# Mutating a minibinder against a DUF6438 domain-containing protein

A tyrosine, set in a loop with a cysteine on either side of it in the sequence, is the landmark of this site on a DUF6438 domain-containing protein from Massilia. The surface around it mixes acidic side chains, nonpolar patches and exposed backbone. The binder is a 76-residue miniprotein. All structures and binding outcomes described here are predicted by computation, and none has been measured.

Target sequence: MRIQATWFAAAAALLLSGCSDGVPPWRQAHWPTGGFEVVYLARSACYGTCPVYEIDVFADGRVRYTGEEHVKTTGTHEARLSPHAVTQLAAAIQAARFETLGGSYQDGNDGCRDLFTDAPSLTIGVKRTGRLLRVNYYTGCSGPAVPSARIHALADTIDRIAGTQAFIVGQAQPIAGAR

Starting binder: GPGYSYFSLFMFVNRFGSPRFKRRYLRLRRRLPPDPAGLRVLYLFPEREYDPREMRRYMAQFRGRPYPYPPYRPPR

The two are predicted to dock like this:
Amino acid sequence: MRIQATWFAAAAALLLSGCSDGVPPWRQAHWPTGGFEVVYLARSACYGTCPVYEIDVFADGRVRYTGEEHVKTTGTHEARLSPHAVTQLAAAIQAARFETLGGSYQDGNDGCRDLFTDAPSLTIGVKRTGRLLRVNYYTGCSGPAVPSARIHALADTIDRIAGTQAFIVGQAQPIAGAR
Amino acid sequence: GPGYSYFSLFMFVNRFGSPRFKRRYLRLRRRLPPDPAGLRVLYLFPEREYDPREMRRYMAQFRGRPYPYPPYRPPR
């Protein structure tokens, strides 16, 4: 529960030398706006046919997809986004206010008032200026303190912009190393 | 007795298990009966990321708690 506080403090240290009216931007202890070094999404197994995969999207537009289970395409594959798509992804992360999300929403210790068994989890990671923020979200977790809609919307937007549906939707592929 | 359920075992594996262990657990669970016997399946895995005392402490918080049973269905 201290991930936001840590990098907020680092940002504040970098902004202490300015001068301006009101609250200048360099005095704000906020996650820096702009681009990203890496965006990461992973979706885990469930008791069923949930797609299991992970993706990395790099600032230069490379997409690395790794499919494990219940996906059309298994194994590691690469694709490339246009510069426009990379800009759209950066804007989506900013619009989601990713830095305001907690690091974990997995059980009652994380505000999950209600729990649904056997659901998958997802992880969203964003690396920017050498710092990594990560959100681990168990999709069977819900409650007033759990920003489920924001997390799902961001994860779905990452999938859409990265084009991962081309690897996932369609005839199921065997997992790597399956008999 | 106040045995552990598949709900409590799943929550432990989901929180503390590796992605590989979670996948193996879910595959094996398709063949396990719903009872405290499911607790023994963790001792059959050579998994180094769990501590039996931590496991029992964590799982105890779910005893007697209601929980929804239908398995999660992936979104389309």

In the starting model, the binder's helix 1 lays F7, F10 and M11 across a patch formed by the target's L115, T117, D118 and Y138, followed by the polar N14 and R15. Helix 2 runs past the landmark tyrosine, target Y47, and presents K22, L26, R27, R29 and R30. Binder Y58 in helix 4 and a proline-rich tail complete the interface.

Each variant is built on the template, the best design so far, and is compared with it. Mutations always refer to the binder.

## P2L

In the P2L variant, predicted recognition of the target is essentially intact. Position 2 lies in the loop at the binder's N-terminus, where neither proline nor leucine makes a lasting contact with the target. Leucine frees the backbone and adds nonpolar surface, but there is apparently nothing nearby for it to engage. The template keeps P2.

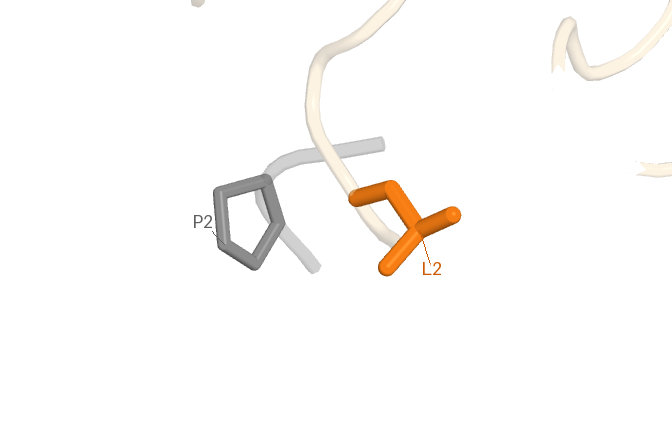
P2L, with the old binder laid onto the new pose, in the close-up colours of gray for the old side chain, orange for the new and blue for target residues, none of which is near enough to appear here. In every panel, a dashed line is a polar contact in that particular model; the description keeps to bonds found in a majority of the models.

## R29F

Following R29F, modelled binding to the target is sharply reduced. In the template, R29 extends from helix 2 to form a salt bridge with target D118. With phenylalanine there, the binder can no longer be placed on the target reliably, so no new contacts can be described. A neutral ring offers a carboxylate neither an opposite charge nor a hydrogen-bond donor, which suggests that the lost pairing matters. R29 stays.

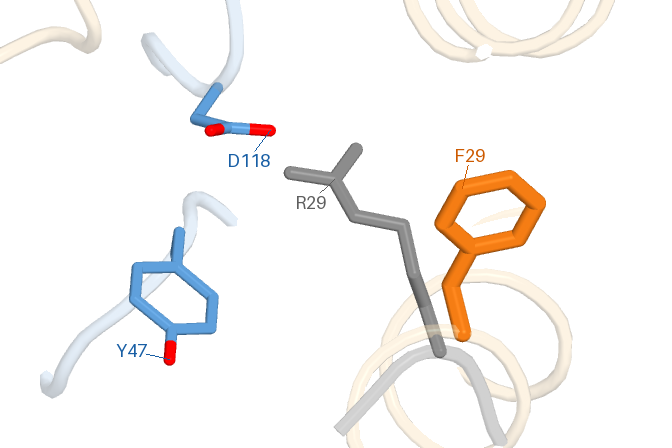
R29F beside target Y47 and D118.

## F10M

F10M is predicted to destabilize the complex with the target severely. F10, on helix 1, rests against target T117, D118 and Y138, whereas the methionine variant finds no dependable binding position. Methionine is also hydrophobic and fairly large, but it is a flexible chain where phenylalanine is a rigid plate. The likely lesson is that this patch needs a particular shape as well as a nonpolar surface. The template is unchanged.

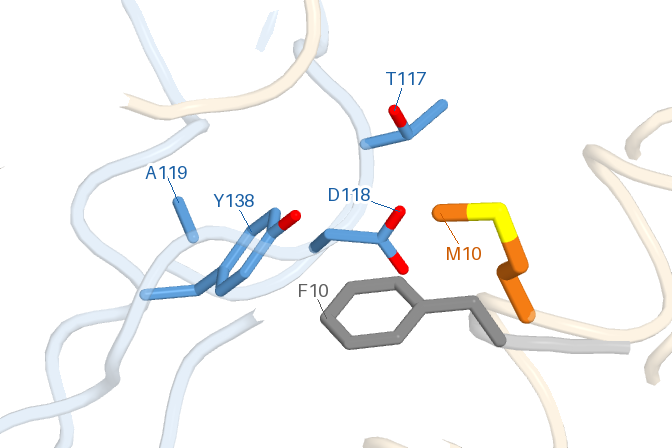
F10M with target T117, D118, A119 and Y138.

## F10D, R29M and Y67F

With F10D, R29M and Y67F together, the computed verdict is a heavy loss. The complex becomes too uncertain for its contacts to be read. F10D swaps the ring for a negative charge next to target D118, while R29M removes the positive charge that paired with that same aspartate. Y67F takes a hydroxyl from a loop residue with no regular target contact. The first two are the natural suspects, although this variant cannot apportion the blame. None is kept.

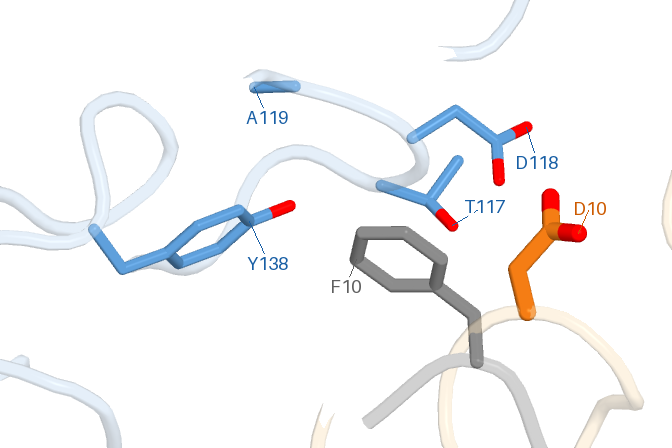
F10D near target T117, D118, A119 and Y138, with the variant laid onto the template's pose.

## N14S, Y58R and P70A

For N14S, Y58R and P70A combined, expected binding to the target is far lower. In the template, N14 hydrogen-bonds to target S121 and leans on Y138, Y58 both hydrogen-bonds to and lies against target D107, and P70 touches target F116. The variant has no trustworthy pose to compare with these.

Serine may be too short to do the work of asparagine, and alanine may loosen the tail. Arginine looks like a good partner for D107, but it does not rescue this combination. All three mutations are dropped.

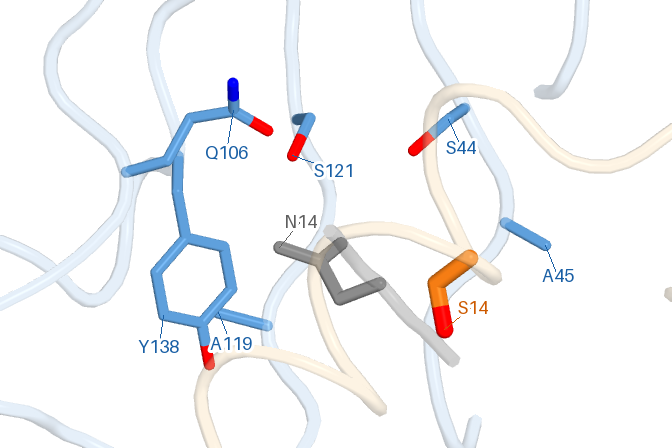
N14S among target residues including Q106, S121 and Y138, with the variant laid onto the template's pose.

## Y58W

In the Y58W variant, predicted recognition of the target is much poorer. The tyrosine's hydrogen bond and packing with target D107 give way to a complex that cannot be modelled with confidence. Tryptophan is aromatic and can donate a hydrogen bond, but it is bulkier, and its donor sits on the side of the ring system instead of at the tip. Helix 4 may therefore depend on the size and reach of tyrosine. Y58 is retained.

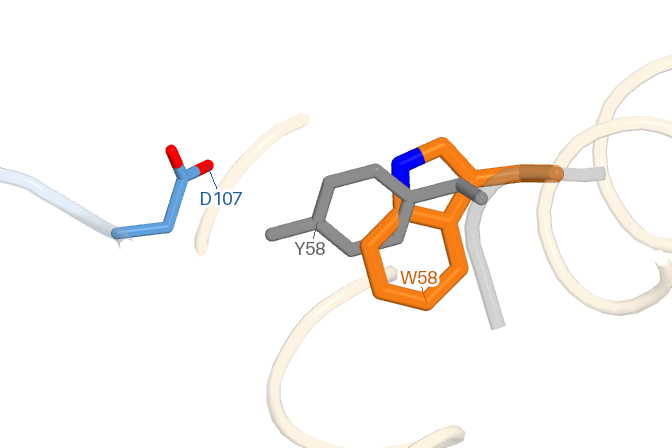
Y58W next to target D107.

## F10M, N14V and R30Y

Following F10M, N14V and R30Y, modelled binding is greatly reduced. No reliable arrangement of the two chains emerges. Valine cannot reproduce the hydrogen bond from N14 to target S121, and tyrosine replaces the long, charged R30 side chain that lay against target Y47. Because F10M is very damaging by itself, the result says little about the other two mutations. The template stands.

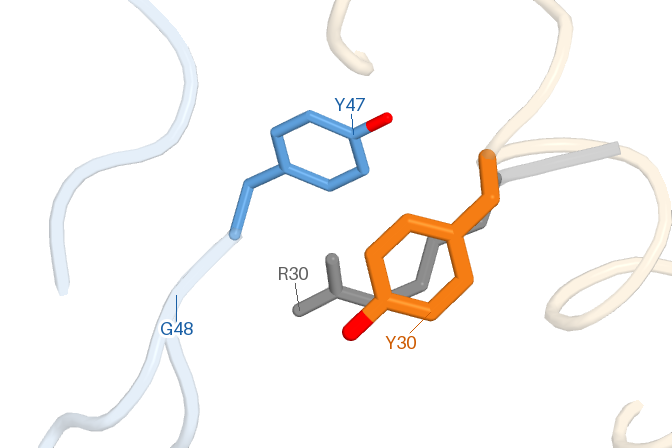
R30Y beside target Y47 and G48, with the variant laid onto the template's pose.

## R27K, Y58R and Y67F

The combination of R27K, Y58R and Y67F is predicted to destabilize the complex strongly. Again the binder's position is left unresolved. R27K keeps the charge that pairs with target E69, though with a shorter reach, and Y67 has no regular target contact to lose. Y58R removes the tyrosine that meets target D107. Every replacement of Y58 so far has accompanied a large loss, making it the leading suspect, but arginine has not been tested there alone. The variant is set aside.

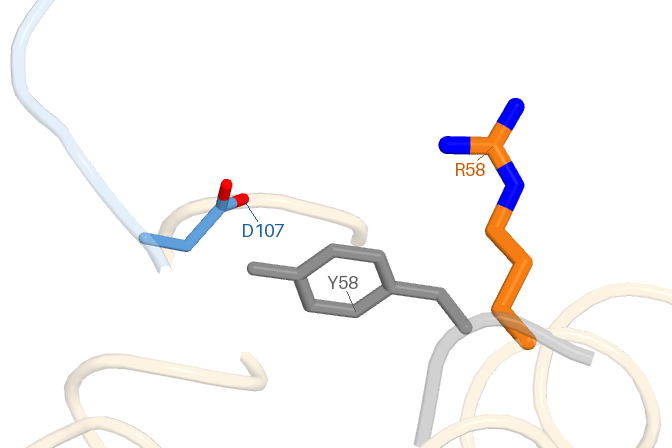
Y58R near target D107, with the variant laid onto the template's pose.

## V41R, E49R and P71R

With V41R, E49R and P71R together, the computed verdict is a gain. Positions 41 and 49, in helix 3, make no sustained target contact before or after. In the tail, P71 only grazes target D118, whereas R71 settles against T117. The neighbouring binder residue, Y72, also gains a backbone-to-backbone hydrogen bond with T117.

Replacing proline may let the tail lie more closely along this target loop. The mutations also make the binder more positive, which could suit a site rich in aspartate and glutamate. Neither explanation is isolated, so the credit belongs to the set. All three are carried into the new template.

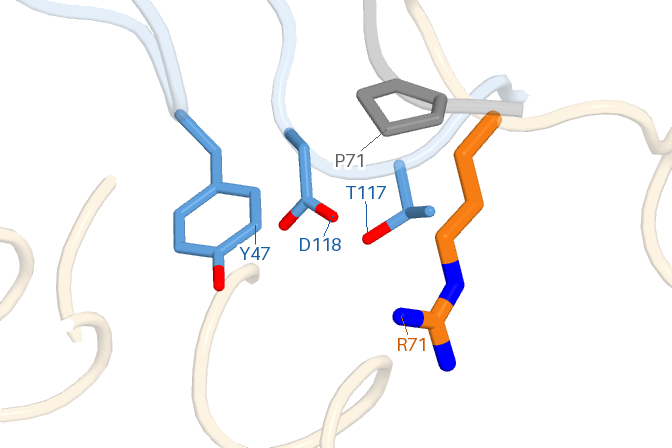
P71R with target Y47, T117 and D118.

## F10A

For F10A, expected binding to the target is far lower. In the updated template, F10 presses on target D118 and Y138, and with alanine the model no longer settles on a credible complex. Trimming the ring to a methyl group presumably leaves a gap between helix 1 and the target. Alanine favours helices, so lost packing is a likelier cause than a disrupted helix. F10 stays.

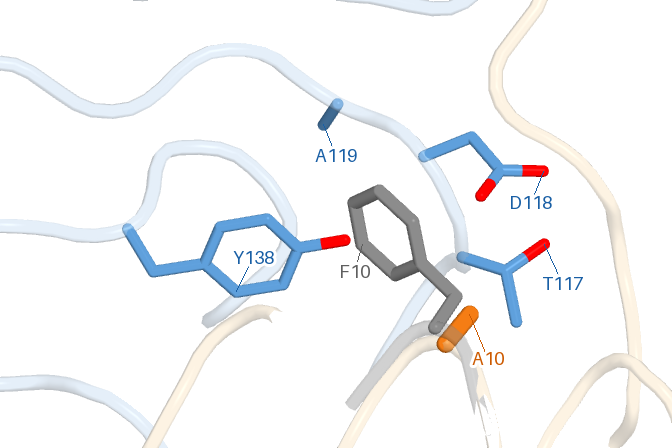
F10A facing target T117, D118, A119 and Y138.

## P46V

In the P46V variant, predicted recognition of the target is better. Position 46 of the binder lies in helix 3, and neither proline nor valine holds a contact with the target, so the contacts do not explain the gain. One possibility is that valine, which has the backbone NH that proline lacks, steadies the helix and thus the binder's fold. V46 joins R41, R49 and R71 in the template.

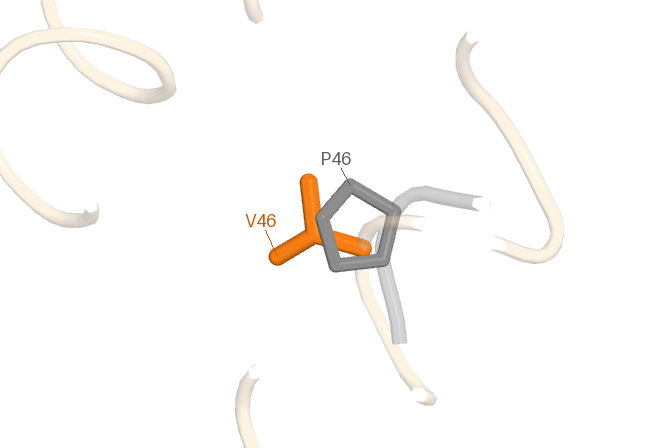
P46V, with no target residue close enough to be drawn.

## N14L, R29K and P70R

Following N14L, R29K and P70R, modelled binding is steeply reduced. L14 still lies against target Y138 but cannot form the asparagine's hydrogen bond to S121. K29 preserves both of the arginine's interactions, packing on target Y47 and pairing with D118. R70 rests on target F116, where P70 only brushed T117.

Contacts shift along helix 1 as well. F10 picks up target T117, but M11 loses Y138, and R15 loses both Q106 and its salt bridge to D110. This pattern suggests that the hydrogen bond from N14 helps seat the helix, although the other mutations may contribute. None is carried forward.

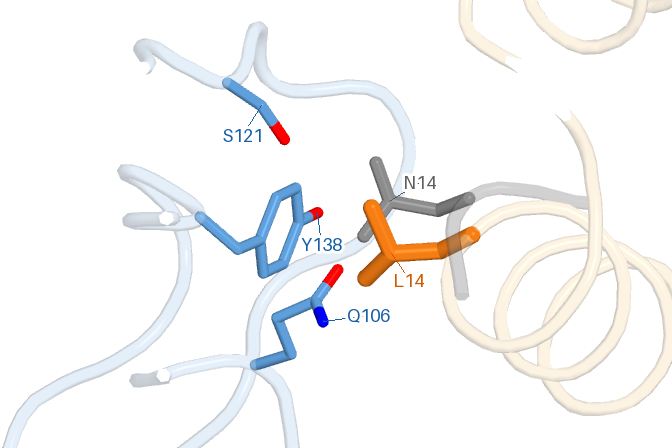
N14L with target Q106, S121 and Y138.

## R15K

R15K is predicted to leave the complex about as stable as before. R15, on helix 1, lies against target Q106 and forms salt bridges with D107 and D110. Lysine keeps the contacts with Q106 and D107 but gives up D110, perhaps because its compact amino group spans less space than arginine's guanidinium. The D110 bridge thus seems dispensable, and its loss alone is unlikely to account for the previous variant's decline. With no clear gain, the template keeps R15.

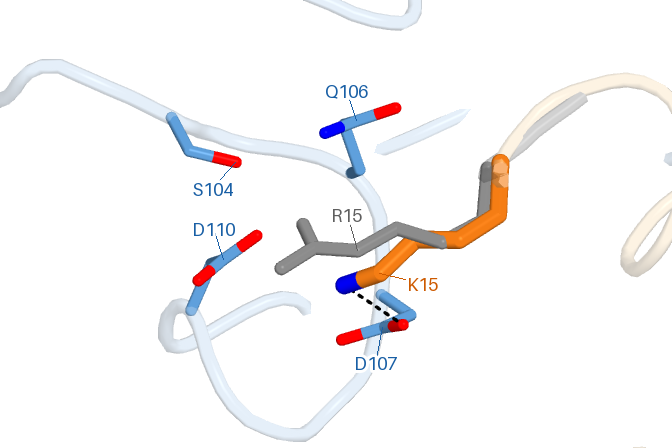
R15K among target S104, Q106, D107 and D110.

## R23Q, L26K and R30K

With R23Q, L26K and R30K together, the computed verdict is a large loss. All three lie on helix 2. In the template, R23 packs against target V52, E68 and E69 and forms a salt bridge with E68, while the neutral Q23 retains only V52. L26 covers target A45, C46 and Y47, but K26 loses the tyrosine. R30 rests on Y47 and hydrogen-bonds to the backbone of C46 and G48, whereas K30 merely skims Y47 and G48.

The unmutated K22 also loses its hydrogen bonds to target S44 and the backbone of A45, although F10 gains contact with T117. Helix 2 appears to loosen its hold on the whole tyrosine loop, and no single mutation can be held responsible. The template is unchanged.

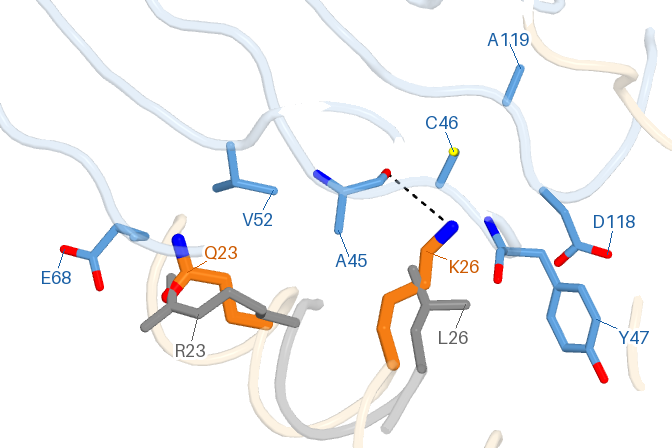
L26K and R23Q near target residues including A45, C46, Y47, V52 and E68.

## F10M on the updated template

For F10M in this background, expected binding is again far lower. This time the contacts can be read. Where F10 packs against target D118 and Y138, M10 makes only glancing contact with T117 and D118. Binder N14 also loses its hydrogen bond to S121, and added packing of Y58 on target D107 does not compensate. The ring seems to hold helix 1 in position for its neighbours, so F10 is retained.

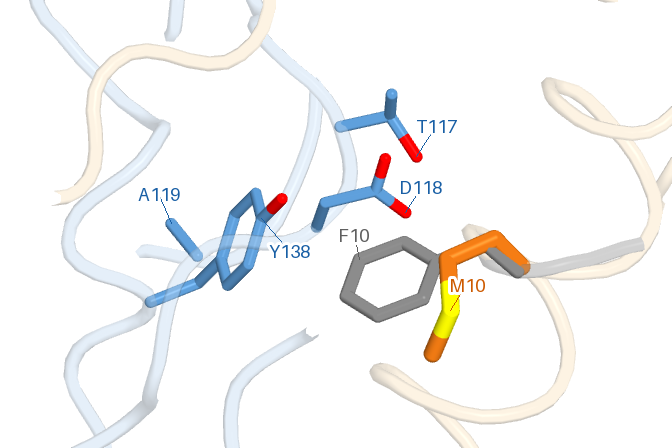
F10M in the updated template, with target T117, D118, A119 and Y138.

## The final design

The best design carries V41R, P46V, E49R and P71R. It is predicted to bind far better than the starting binder, and its interface is modelled with confidence.

Final binder: GPGYSYFSLFMFVNRFGSPRFKRRYLRLRRRLPPDPAGLRRLYLFVERRYDPREMRRYMAQFRGRPYPYPRYRPPR

None of the four new side chains is among the steady contacts of the final model, not even R71, which met target T117 when it was introduced. Their benefit may therefore be indirect.

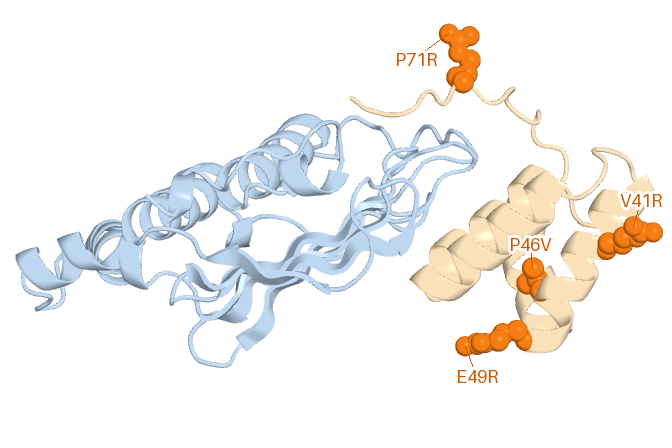
The final complex, with the target in pale blue, the binder in pale orange and the side chains that differ from the start as orange spheres.

## What this target wants from a binder

On helix 1, the predictions favor phenylalanine at position 10, against target D118 and Y138. Methionine and alanine each bring a large predicted loss there. F7 and M11 add nonpolar packing around target L115, though neither was varied. Position 14 appears to suit a hydrogen-bonding side chain that reaches target S121, and position 15 accepts either arginine or lysine opposite D107.

On helix 2, the models favor leucine at position 26 against target Y47, surrounded by basic residues. R23, R27 and R29 pair with target E68, E69 and D118, while K22 and R30 hydrogen-bond to the loop that carries Y47. Of these, only position 29 was changed alone, and it does not tolerate phenylalanine. Elsewhere, tyrosine is preferred to tryptophan at position 58, beside target D107, and Y72 holds the tail against target C50, A119 and P120.

The predictions argue against removing the ring at position 10, enlarging the ring at 58, or stripping the charges and hydrogen bonds that face the target. They favor keeping that core intact and seeking gains around it, in helix 3 and the tail, where replacing prolines and adding positive charge accompany better predicted binding.